An aspartate on a strand of the target, a cytoplasmic chaperone of the TorD family, is the most distinctive residue of this site. It offers a binder both a charged side chain and a backbone to pair with, next to a helical surface of mixed nonpolar and polar character.

Target sequence: MKQINNQDMYVAALRVLHNQFYHSPTSARLKELEQSGLLDTWPTLGSARVLNQAIIEISHSLQRDELKEVEMDYYRLFVGPGPVLAYPWGSVYTERENLVCGESTWAFQKFCRAHGVDLQPEQTGPTDHFGLMLAILAALLEQGNDQGINELLQQHLMPWAPRMLELVCQHAATDHYRGFAKLTAQLLDCLVNERALLISQKVLYF

Starting binder, a nanobody (VHH): QVQLVESGGGLVQAGGSLRLSCAASGSLRSFDTTGWYRQAPGKQRELVAAIINDLFINYADSVKGRFTLSRDNAKNTVYLQMNSLKPEDTAVYYCNVKGTQSYWGQGTQVTVSS

In silico complex, binder last:
């Protein structure tokens, strides 16, 4: 399978997914999604049935849900206040007692330094954020850093990402986040399969 | 729509330094990615360094430790400081920004003599 031919599609998709998980929604970004045709040109790798249903879900939400509804769902799922339903930090899943900034967070920071990823001081919060990892994956793909791509997927992201995305699908109040969780799961699974990666098995505590 | 103008290229001996500048006609903050690519004769264009979402800078392995990317938002200018230059760094260097659309500068030649 030719990884280079799909690289631009993966990079473009990952930039969209980064924004969905890392930033709360805005009117401008929701309108851009609706009007840009990005969903019509989404990569078709993986299950066509799952992809088509996810795209239909997101499109319906863009037409029917108000910004406030999508924004409230973002906060319920990822931010709080109150119990967070799908914590976006890897250490919550991989560390005992659901610690934020645990040993897995430190390992991820080492990984970033080893692969030329220079985290900026303006980046706040735990570095093992799902959305941040998607942006880093896109950058490694564009660079063609196969070792970095494989290590990120095998060691730092995929051991917990499927569980987080499952929680999004279970708990989302809008088809917006349910649909994007499905698109993200399909994209990540395709990358793993194309690269024939064996994912590190970790005990999950969340 | 934005226009990008590179400057600072030229001829330099191996081990020397150059500083590239890219002036943008509009706000750099409106883009998700700002950076530099290069293309040597007969080779594909490759990433050199990029600021991504104001969260991190990604450096190509071949330049990390030698090149430093920086940005001055007040001047809408991005810089590439290139130290310890090698003949392998010889290429046309292009400024690039990416957001909803991608924009490229005209390129500036960097030649490193042995």
């Amino acid at each position: 399978m030719k990884q280079i031919n799909n690289q631009d599609m993966y990079v473009a998709a990952l930039r969209v997914l980064h924004n969905q998980f890392y930033h709360s929604p805005t009117s401008a970004r929701l309108k851009e999604l609706e009007q840009s045709g990005l969903l019509d040109t989404w990569p078709t790798l993986g299950s066509a049935r799952v992809l088509n249903q996810a795209i239909i879900e997101i499109s319906h939400s863009l037409q029917r849900d108000e910004l406030k509804e999508v924004e409230m769902d973002y906060y319920r799922l990822f931010v709080g206040p109150g119990p967070v339903l799908a914590y976006p930090w890897g250490s919550v899943y991989t560390e005992r007692e659901n610690l934020v900034c645990g040993e897995s967070t430190w390992a991820f920071q080492k990984f970033c330094r080893a692969h030329g990823v220079d985290l900026q001081p303006e980046q706040t919060g735990p570095t093992d954020h799902f959305g941040l990892m998607l942006a880093i994956l896109a950058a490694l793909l564009e660079q063609g850093n196969d070792q970095g791509i494989n290590e990120l997927l095998q060691q730092h992201l995929m051991p917990w990402a499927p569980r987080m995305l499952e929680l999004v699908c279970q708990h989302a109040a809008t088809d917006h986040y349910r649909g994007f969780a499905k698109l993200t799961a399909q994209l990540l699974d395709c990358l793993v399969n194309e690269r024939a990666l064996l994912i590190s098995q970790k005990v999950l505590y969340f | 729509q934005v226009q990008l103008v590179e400057s600072g290229g030229g001829l330099v001996q191996a081990g020397g330094s150059l500083r590239l500048s890219c002036a943008a006609s509009g706000s750099l903050r409106s883009f998700d990615t700002t950076g530099w690519y290069r293309q040597a004769p007969g080779k594909q264009r490759e990433l050199v360094a990029a600021i991504i979402n104001d969260l991190f800078i990604n450096y190509a392995d071949s330049v990390k430790g030698r090149f430093t990317l920086s940005r001055d938002n007040a001047k809408n200018t991005v810089y590439l400081q290139m130290n310890s230059l090698k003949p392998e760094d010889t290429a046309v260097y292009y400024c690039n920004v990416k957001g909803t659309q991608s924009y490229w500068g005209q390129g500036t030649q960097v030649t490193v003599s042995s």

Numbering runs sequentially along each chain and follows no antibody scheme. At the start, binder Leu55, Ile57 and Tyr59, all in CDR2, form backbone hydrogen bonds with target Gln120, Asp118 and Gly116, respectively. In CDR3, Lys98 and Thr100 reach target Glu142 and Glu32.

Each mutant is made from, and compared with, the best design so far, called the parent. All structures and outcomes come from scoring computer-predicted complexes, and none is confirmed by experiment.

## Positions 32 and 57

What happens when the binder changes aspartate 32 to threonine and isoleucine 57 to histidine?

Prediction: The mutant ranks far lower. In the parent, Asp32 has no consistent partner, while Ile57 pairs with the backbone of target Asp118 and rests against Gln120. The model cannot place the mutant reliably, so there are no new contacts to interpret, and neither substitution can be blamed alone.

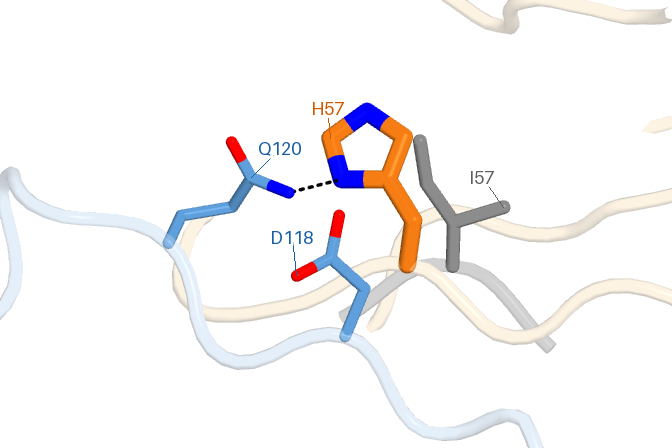
Isoleucine 57 to histidine near target Asp118 and Gln120, with the old side chain gray, the new one orange and target residues blue. Only one of the repeated predictions is pictured each time, with dashes for its possible hydrogen bonds; the text counts only contacts that most of the models share.

## Position 59

How does the binder respond to changing tyrosine 59 to tryptophan?

Prediction: The calculation favors this mutant, which becomes the parent. Both residues bond to the backbone of target Gly116. Tyrosine lies against target Asp118, whereas tryptophan forms a hydrogen bond to it, a plausible source of the gain since the indole NH suits a carboxylate. Elsewhere, binder Lys98 gains contact with target Arg15, and binder Lys64 loses its bond to target Ala114.

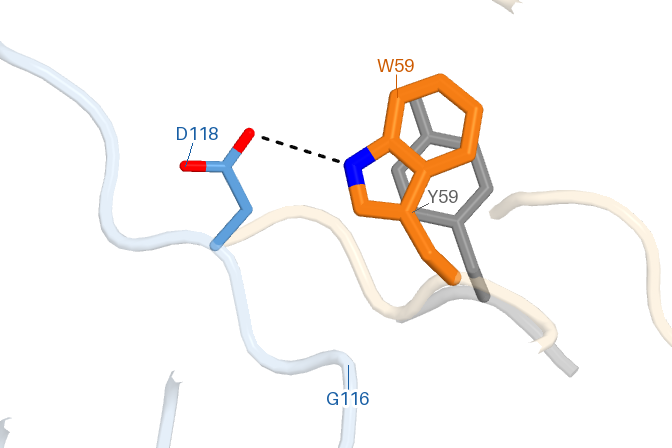
Tyrosine 59 to tryptophan, with target Gly116 and Asp118.

## Position 53

What follows from changing asparagine 53 to leucine in CDR2?

Prediction: By the model, this mutant is much less likely to bind. Asn53 forms a hydrogen bond with target His18, which a leucine side chain cannot do. That bond may matter in this particular parent, but the mutant's placement is too uncertain to establish a cause.

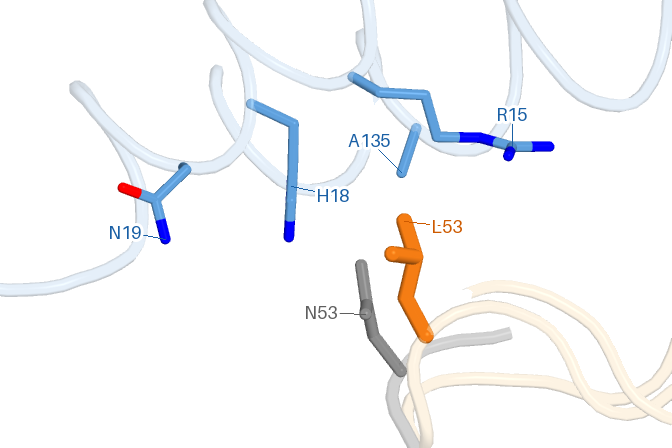
Asparagine 53 to leucine, with target Arg15, His18, Asn19 and Ala135.

## Position 98

Where does changing lysine 98 to valine in CDR3 leave the design?

Prediction: It is far inferior by the score. Lysine touches target Arg15 and forms a salt bridge with Glu142. The short, uncharged valine keeps only the Arg15 contact, so the missing charge pair is the likely cost. A new hydrogen bond from binder Asn58 to target Gln143 does not compensate.

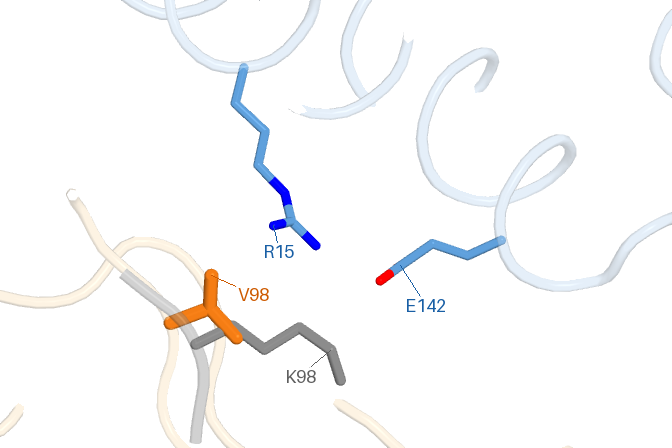
Lysine 98 to valine, with target Arg15 and Glu142.

## Position 57

What is the effect of changing isoleucine 57 to proline?

Prediction: The calculation strongly disfavors it and finds no dependable bound arrangement. Ile57 pairs backbone to backbone with target Asp118. Proline has no amide hydrogen and restricts the shape of the chain, so it probably disrupts the pairing with the target's strand.

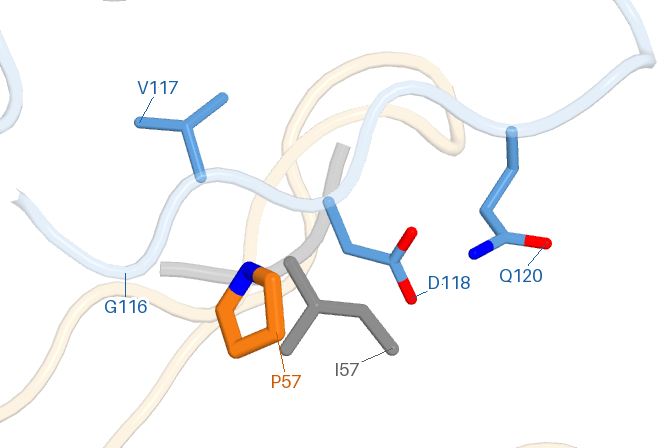
Isoleucine 57 to proline, with target Gly116, Val117, Asp118 and Gln120.

## Position 58

How does changing asparagine 58 to tryptophan in CDR2 fare?

Prediction: It ranks lower than the parent. Asparagine sits against target Ala139, while tryptophan instead meets Gln143 and bonds to the backbone of His115. Binder Asn53, Leu55 and Lys98 lose contacts with target His18, Gln123 and Arg15, respectively, suggesting that the bulky ring fits only by shifting the rest of the interface.

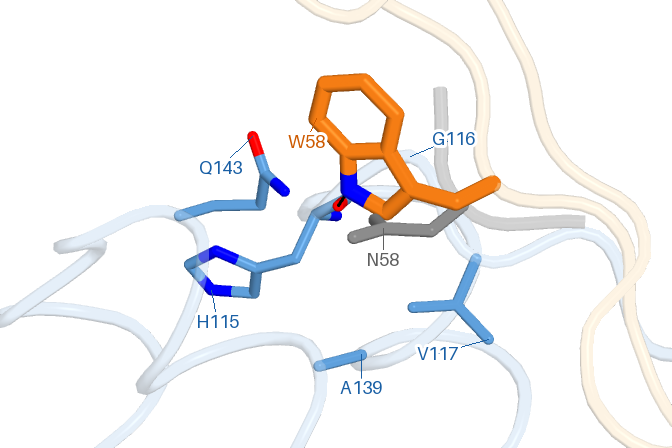
Asparagine 58 to tryptophan, with target His115, Ala139 and Gln143.

## Positions 58 and 100

What comes of changing asparagine 58 to leucine together with threonine 100 to serine?

Prediction: The mutant ranks far higher, and both substitutions pass into the new parent. Leu58 keeps the contact with target Ala139 and adds Val117 and Gln143, spanning strand and helix. Thr100 only grazes target Glu32, and Ser100 has no lasting partner. Nonpolar packing at position 58 is the likelier explanation, although the paired change cannot prove it.

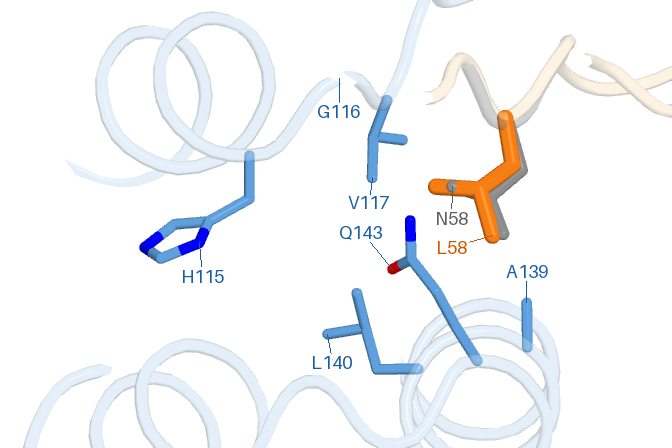
Asparagine 58 to leucine, with target Val117, Ala139, Leu140 and Gln143.

## Positions 55 and 59

What if CDR2 changes leucine 55 to tyrosine and tryptophan 59 to histidine?

Prediction: Binding becomes much less likely, by the model. Tyr55 keeps the backbone bond to target Gln120 and adds bonds to the backbones of Gly125 and Pro126, but leaves Tyr22. His59 holds target Gly116 and loses Asp118. Binder Phe56 and Leu58 both come away from target Ala139. The new polar bonds seem not to repay these losses, though the two substitutions cannot be judged separately.

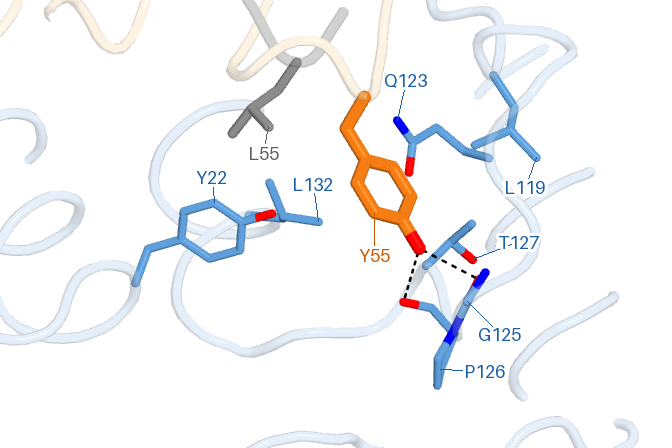
Leucine 55 to tyrosine, with target Tyr22, Leu119, Gly125, Pro126 and Leu132.

## Position 58

What does changing leucine 58 to arginine do?

Prediction: The score makes this mutant far inferior. Leucine lies against target Val117, Ala139 and Gln143, whereas the arginine mutant yields no trustworthy complex. A long, charged side chain is probably hard to accommodate on this largely nonpolar patch.

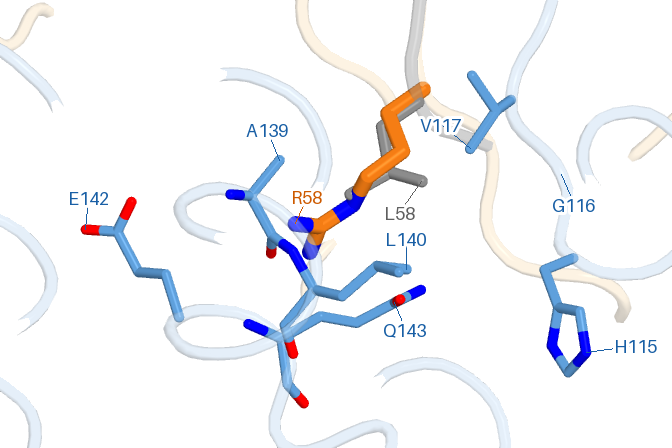
Leucine 58 to arginine, laid onto the parent's pose, with target Val117, Ala139 and Gln143.

## Position 53

With Leu58 and Ser100 in the parent, how does changing asparagine 53 to leucine turn out?

Prediction: It ranks about level with the parent and is not kept. Here Asn53 only brushes target His18 and Ala135, and leucine settles against His18. The same substitution is very costly in the earlier parent, perhaps because asparagine has a hydrogen bond to lose there. An effect seen in one background need not transfer to another.

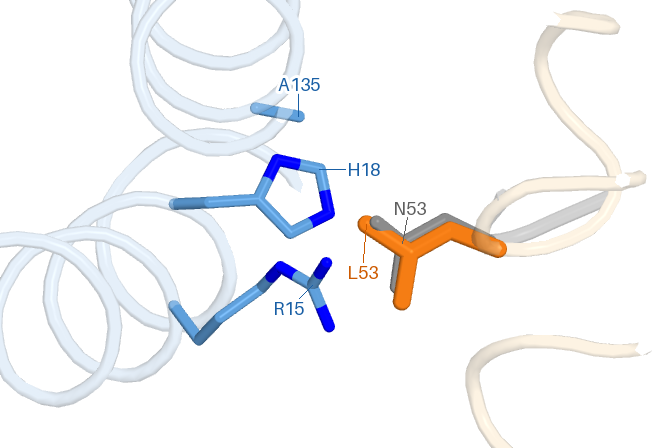
Asparagine 53 to leucine, with target Arg15, His18 and Ala135.

## Position 57

How does the design take to changing isoleucine 57 to glutamate?

Prediction: This mutant is disfavored by the calculation. The backbone bond to target Asp118 survives, but the contact with Gln120 goes, and glutamate brings its negative charge close to that of Asp118. Binder Trp59 also loses its hydrogen bond to this aspartate. Repulsion between the carboxylates is a reasonable explanation.

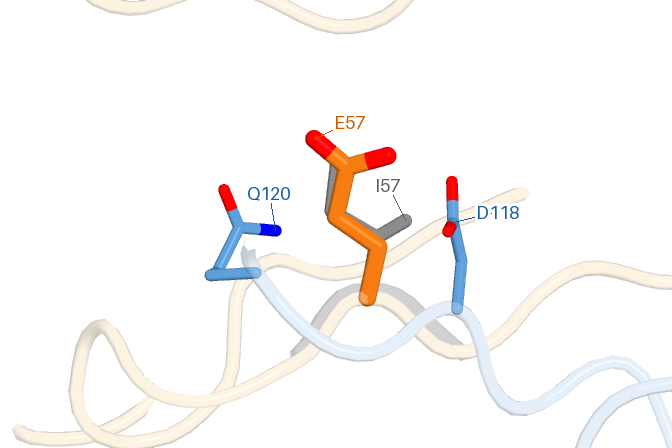
Isoleucine 57 to glutamate, with target Asp118 and Gln120.

## Position 54

What results from changing aspartate 54 to leucine in CDR2?

Prediction: The design ranks lower. Aspartate scarcely reaches target Gln120, and leucine makes similarly faint contact with Gln120 and Gln123. Binder Lys98 loses touch with target Arg15, but the contacts do not clearly explain the decline.

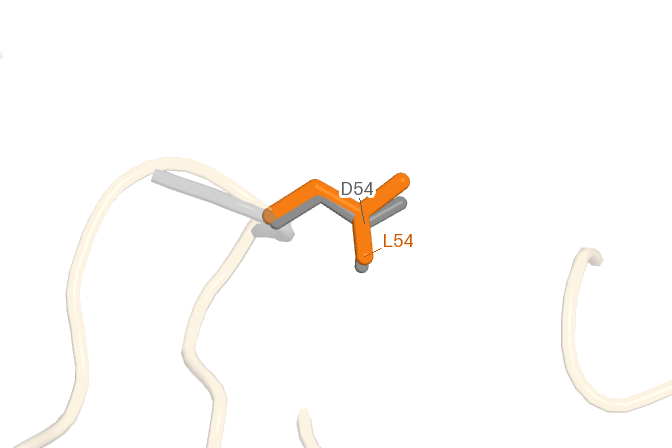
Aspartate 54 to leucine, with no target residue near enough to be drawn.

## Position 54

And what of changing aspartate 54 to serine?

Prediction: The calculation has no real preference, so Asp54 stays. Serine just skims target Gln120, Glu122 and Gln123. The contact between binder Lys98 and target Arg15 disappears here too, so neither that loss nor removal of the charge readily accounts for the leucine result. This peripheral position may simply suit small polar residues.

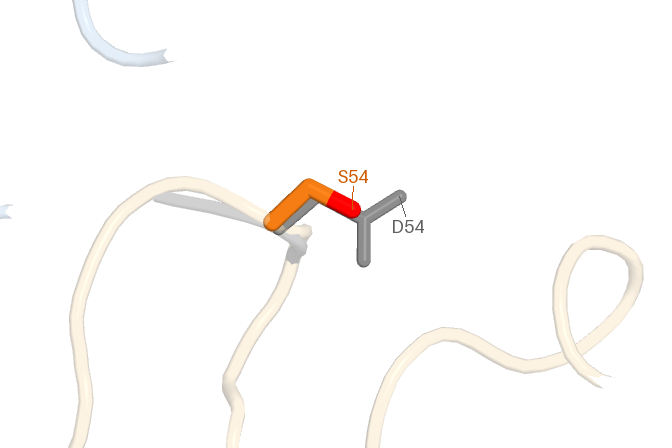
Aspartate 54 to serine, with no target residue close enough to show.

## Position 100

What happens on changing serine 100 to leucine in CDR3?

Prediction: The mutant is superior by the score and takes over as parent. Where serine has no stable contact, leucine nestles against target Val16, Asn19, Glu32 and Leu33, and its backbone bonds to Arg15. Covering this helical patch probably drives the gain. Binder Asp32 also engages target His18, Asn19 and His23, while binder Leu55 and Phe56 give up some packing.

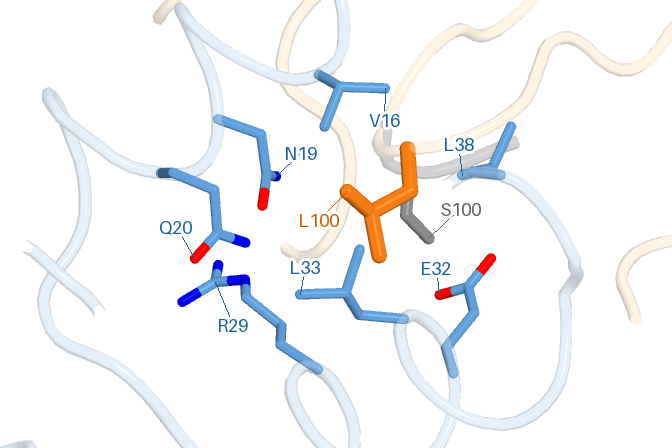
Serine 100 to leucine, with the old binder laid onto the new pose, near target Val16, Asn19, Glu32 and Leu33.

## Position 100

How does changing leucine 100 to tyrosine compare?

Prediction: The model finds it less likely to bind. Tyrosine keeps leucine's packing partners, extends to target Arg29 and Leu38, and forms a hydrogen bond with Gln20. However, the backbone bond to target Arg15 is lost, as is a salt bridge from binder Lys64 to target Asp118. Fitting the ring and its hydroxyl may cost more than the added contacts return.

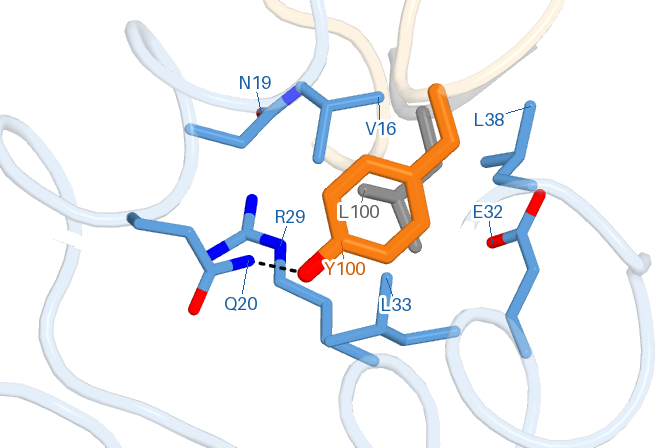
Leucine 100 to tyrosine, with target Val16, Gln20, Arg29, Leu33 and Leu38.

## Positions 58 and 100

What is the outcome of changing leucine 58 to methionine and leucine 100 to phenylalanine?

Prediction: Mutant and parent rank about equally, and both leucines remain. In this parent Leu58 touches only target Gln143, while methionine also reaches Val117, Ala139 and Leu140. Phe100 adds target Arg29 and Leu38 and, unlike tyrosine, retains the backbone bond to Arg15. Both nonpolar replacements appear tolerated, although opposite effects could be cancelling.

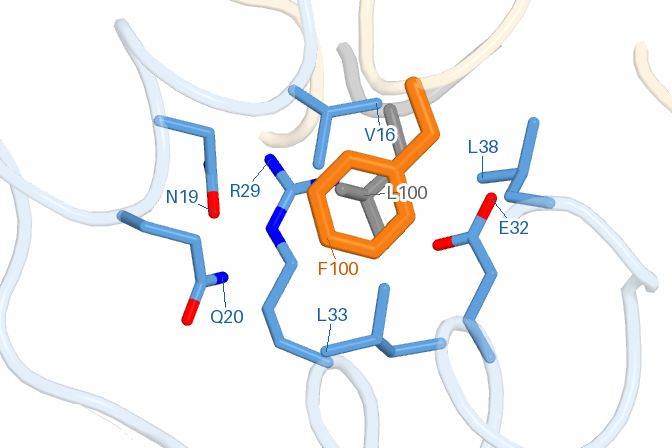
Leucine 100 to phenylalanine, with target Val16, Arg29, Leu33 and Leu38.

## Position 56

Where does the design stand after changing phenylalanine 56 to lysine in CDR2?

Prediction: It falls far lower in rank. Phenylalanine sits among target Cys112, Val117, Leu119, Thr127, Leu132 and Ile136. Lysine abandons them all and makes a backbone bond to target Asp118. Binder Leu55 loses its pairing with target Gln120, and binder Leu58 now pairs with target Gly116. This suggests that the strand slips out of register when a charge replaces its hydrophobic anchor.

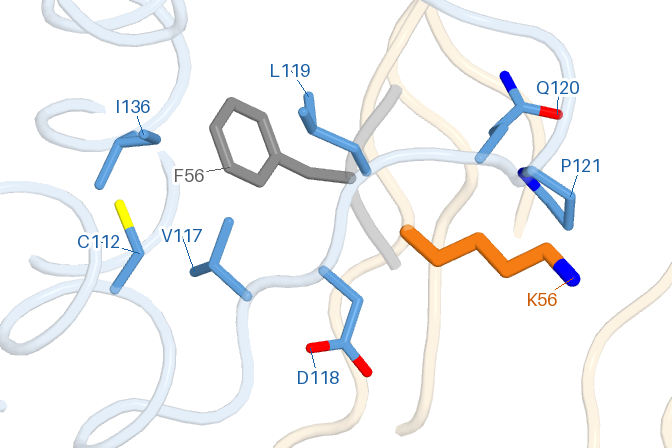
Phenylalanine 56 to lysine, with target Cys112, Val117, Asp118, Leu119 and Ile136.

## Position 57

What does the model make of changing isoleucine 57 to valine?

Prediction: The mutant is comparable by the score, and the parent is retained. Valine preserves the backbone bond to target Asp118 and touches Gln120. Both residues are uncharged, beta-branched and well suited to strands, which probably makes them interchangeable here.

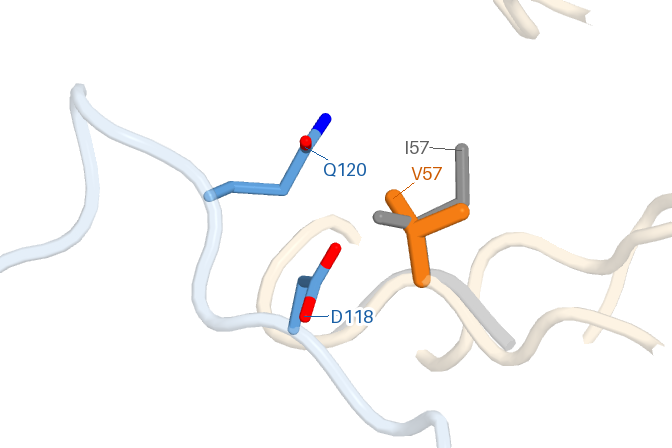
Isoleucine 57 to valine, with target Asp118 and Gln120.

## The resulting design

The best design carries three substitutions relative to the start: asparagine 58 to leucine, tyrosine 59 to tryptophan, and threonine 100 to leucine by way of serine. It ranks far higher than the starting nanobody, and its interface is predicted with confidence.

Final sequence: QVQLVESGGGLVQAGGSLRLSCAASGSLRSFDTTGWYRQAPGKQRELVAAIINDLFILWADSVKGRFTLSRDNAKNTVYLQMNSLKPEDTAVYYCNVKGLQSYWGQGTQVTVSS

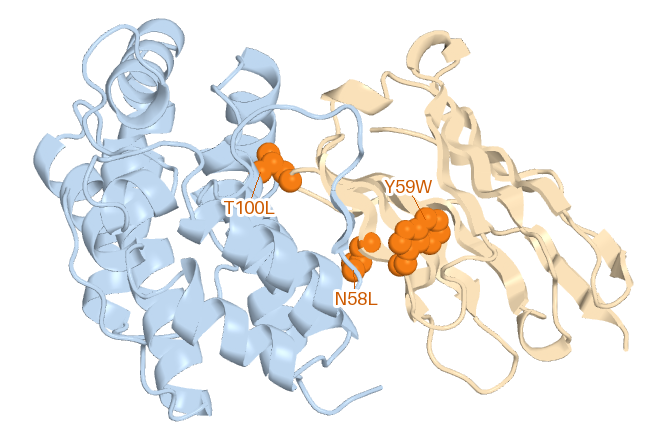
The whole final complex, with the target pale blue, the binder pale orange and side chains that differ from the start as orange spheres.

## What does this target want from a binder?

The predictions favor a CDR2 whose backbone pairs with target Gln120, Asp118 and Gly116 through positions 55, 57 and 59. Along this stretch they favor phenylalanine at 56 in the hydrophobic pocket, isoleucine or valine at 57, and tryptophan at 59. Leucine at 55 and leucine or methionine at 58 also appear suitable, though that evidence rests largely on paired substitutions.

In CDR3, the predictions favor lysine at 98, near target Arg15 and Glu142, although its salt bridge is absent from the final model. At 100 they favor leucine, or possibly phenylalanine, against target Val16 and Leu33. Binder Asn53 is worth keeping for its bond to target His18, and binder position 54 accepts aspartate or serine.

The calculations argue against lysine at 56, proline or glutamate at 57, arginine or tryptophan at 58, leucine at 54, valine at 98 and tyrosine at 100. Overall, they favor nonpolar packing that leaves the backbone pairing intact, and they do not reward a side chain merely for touching more of the target.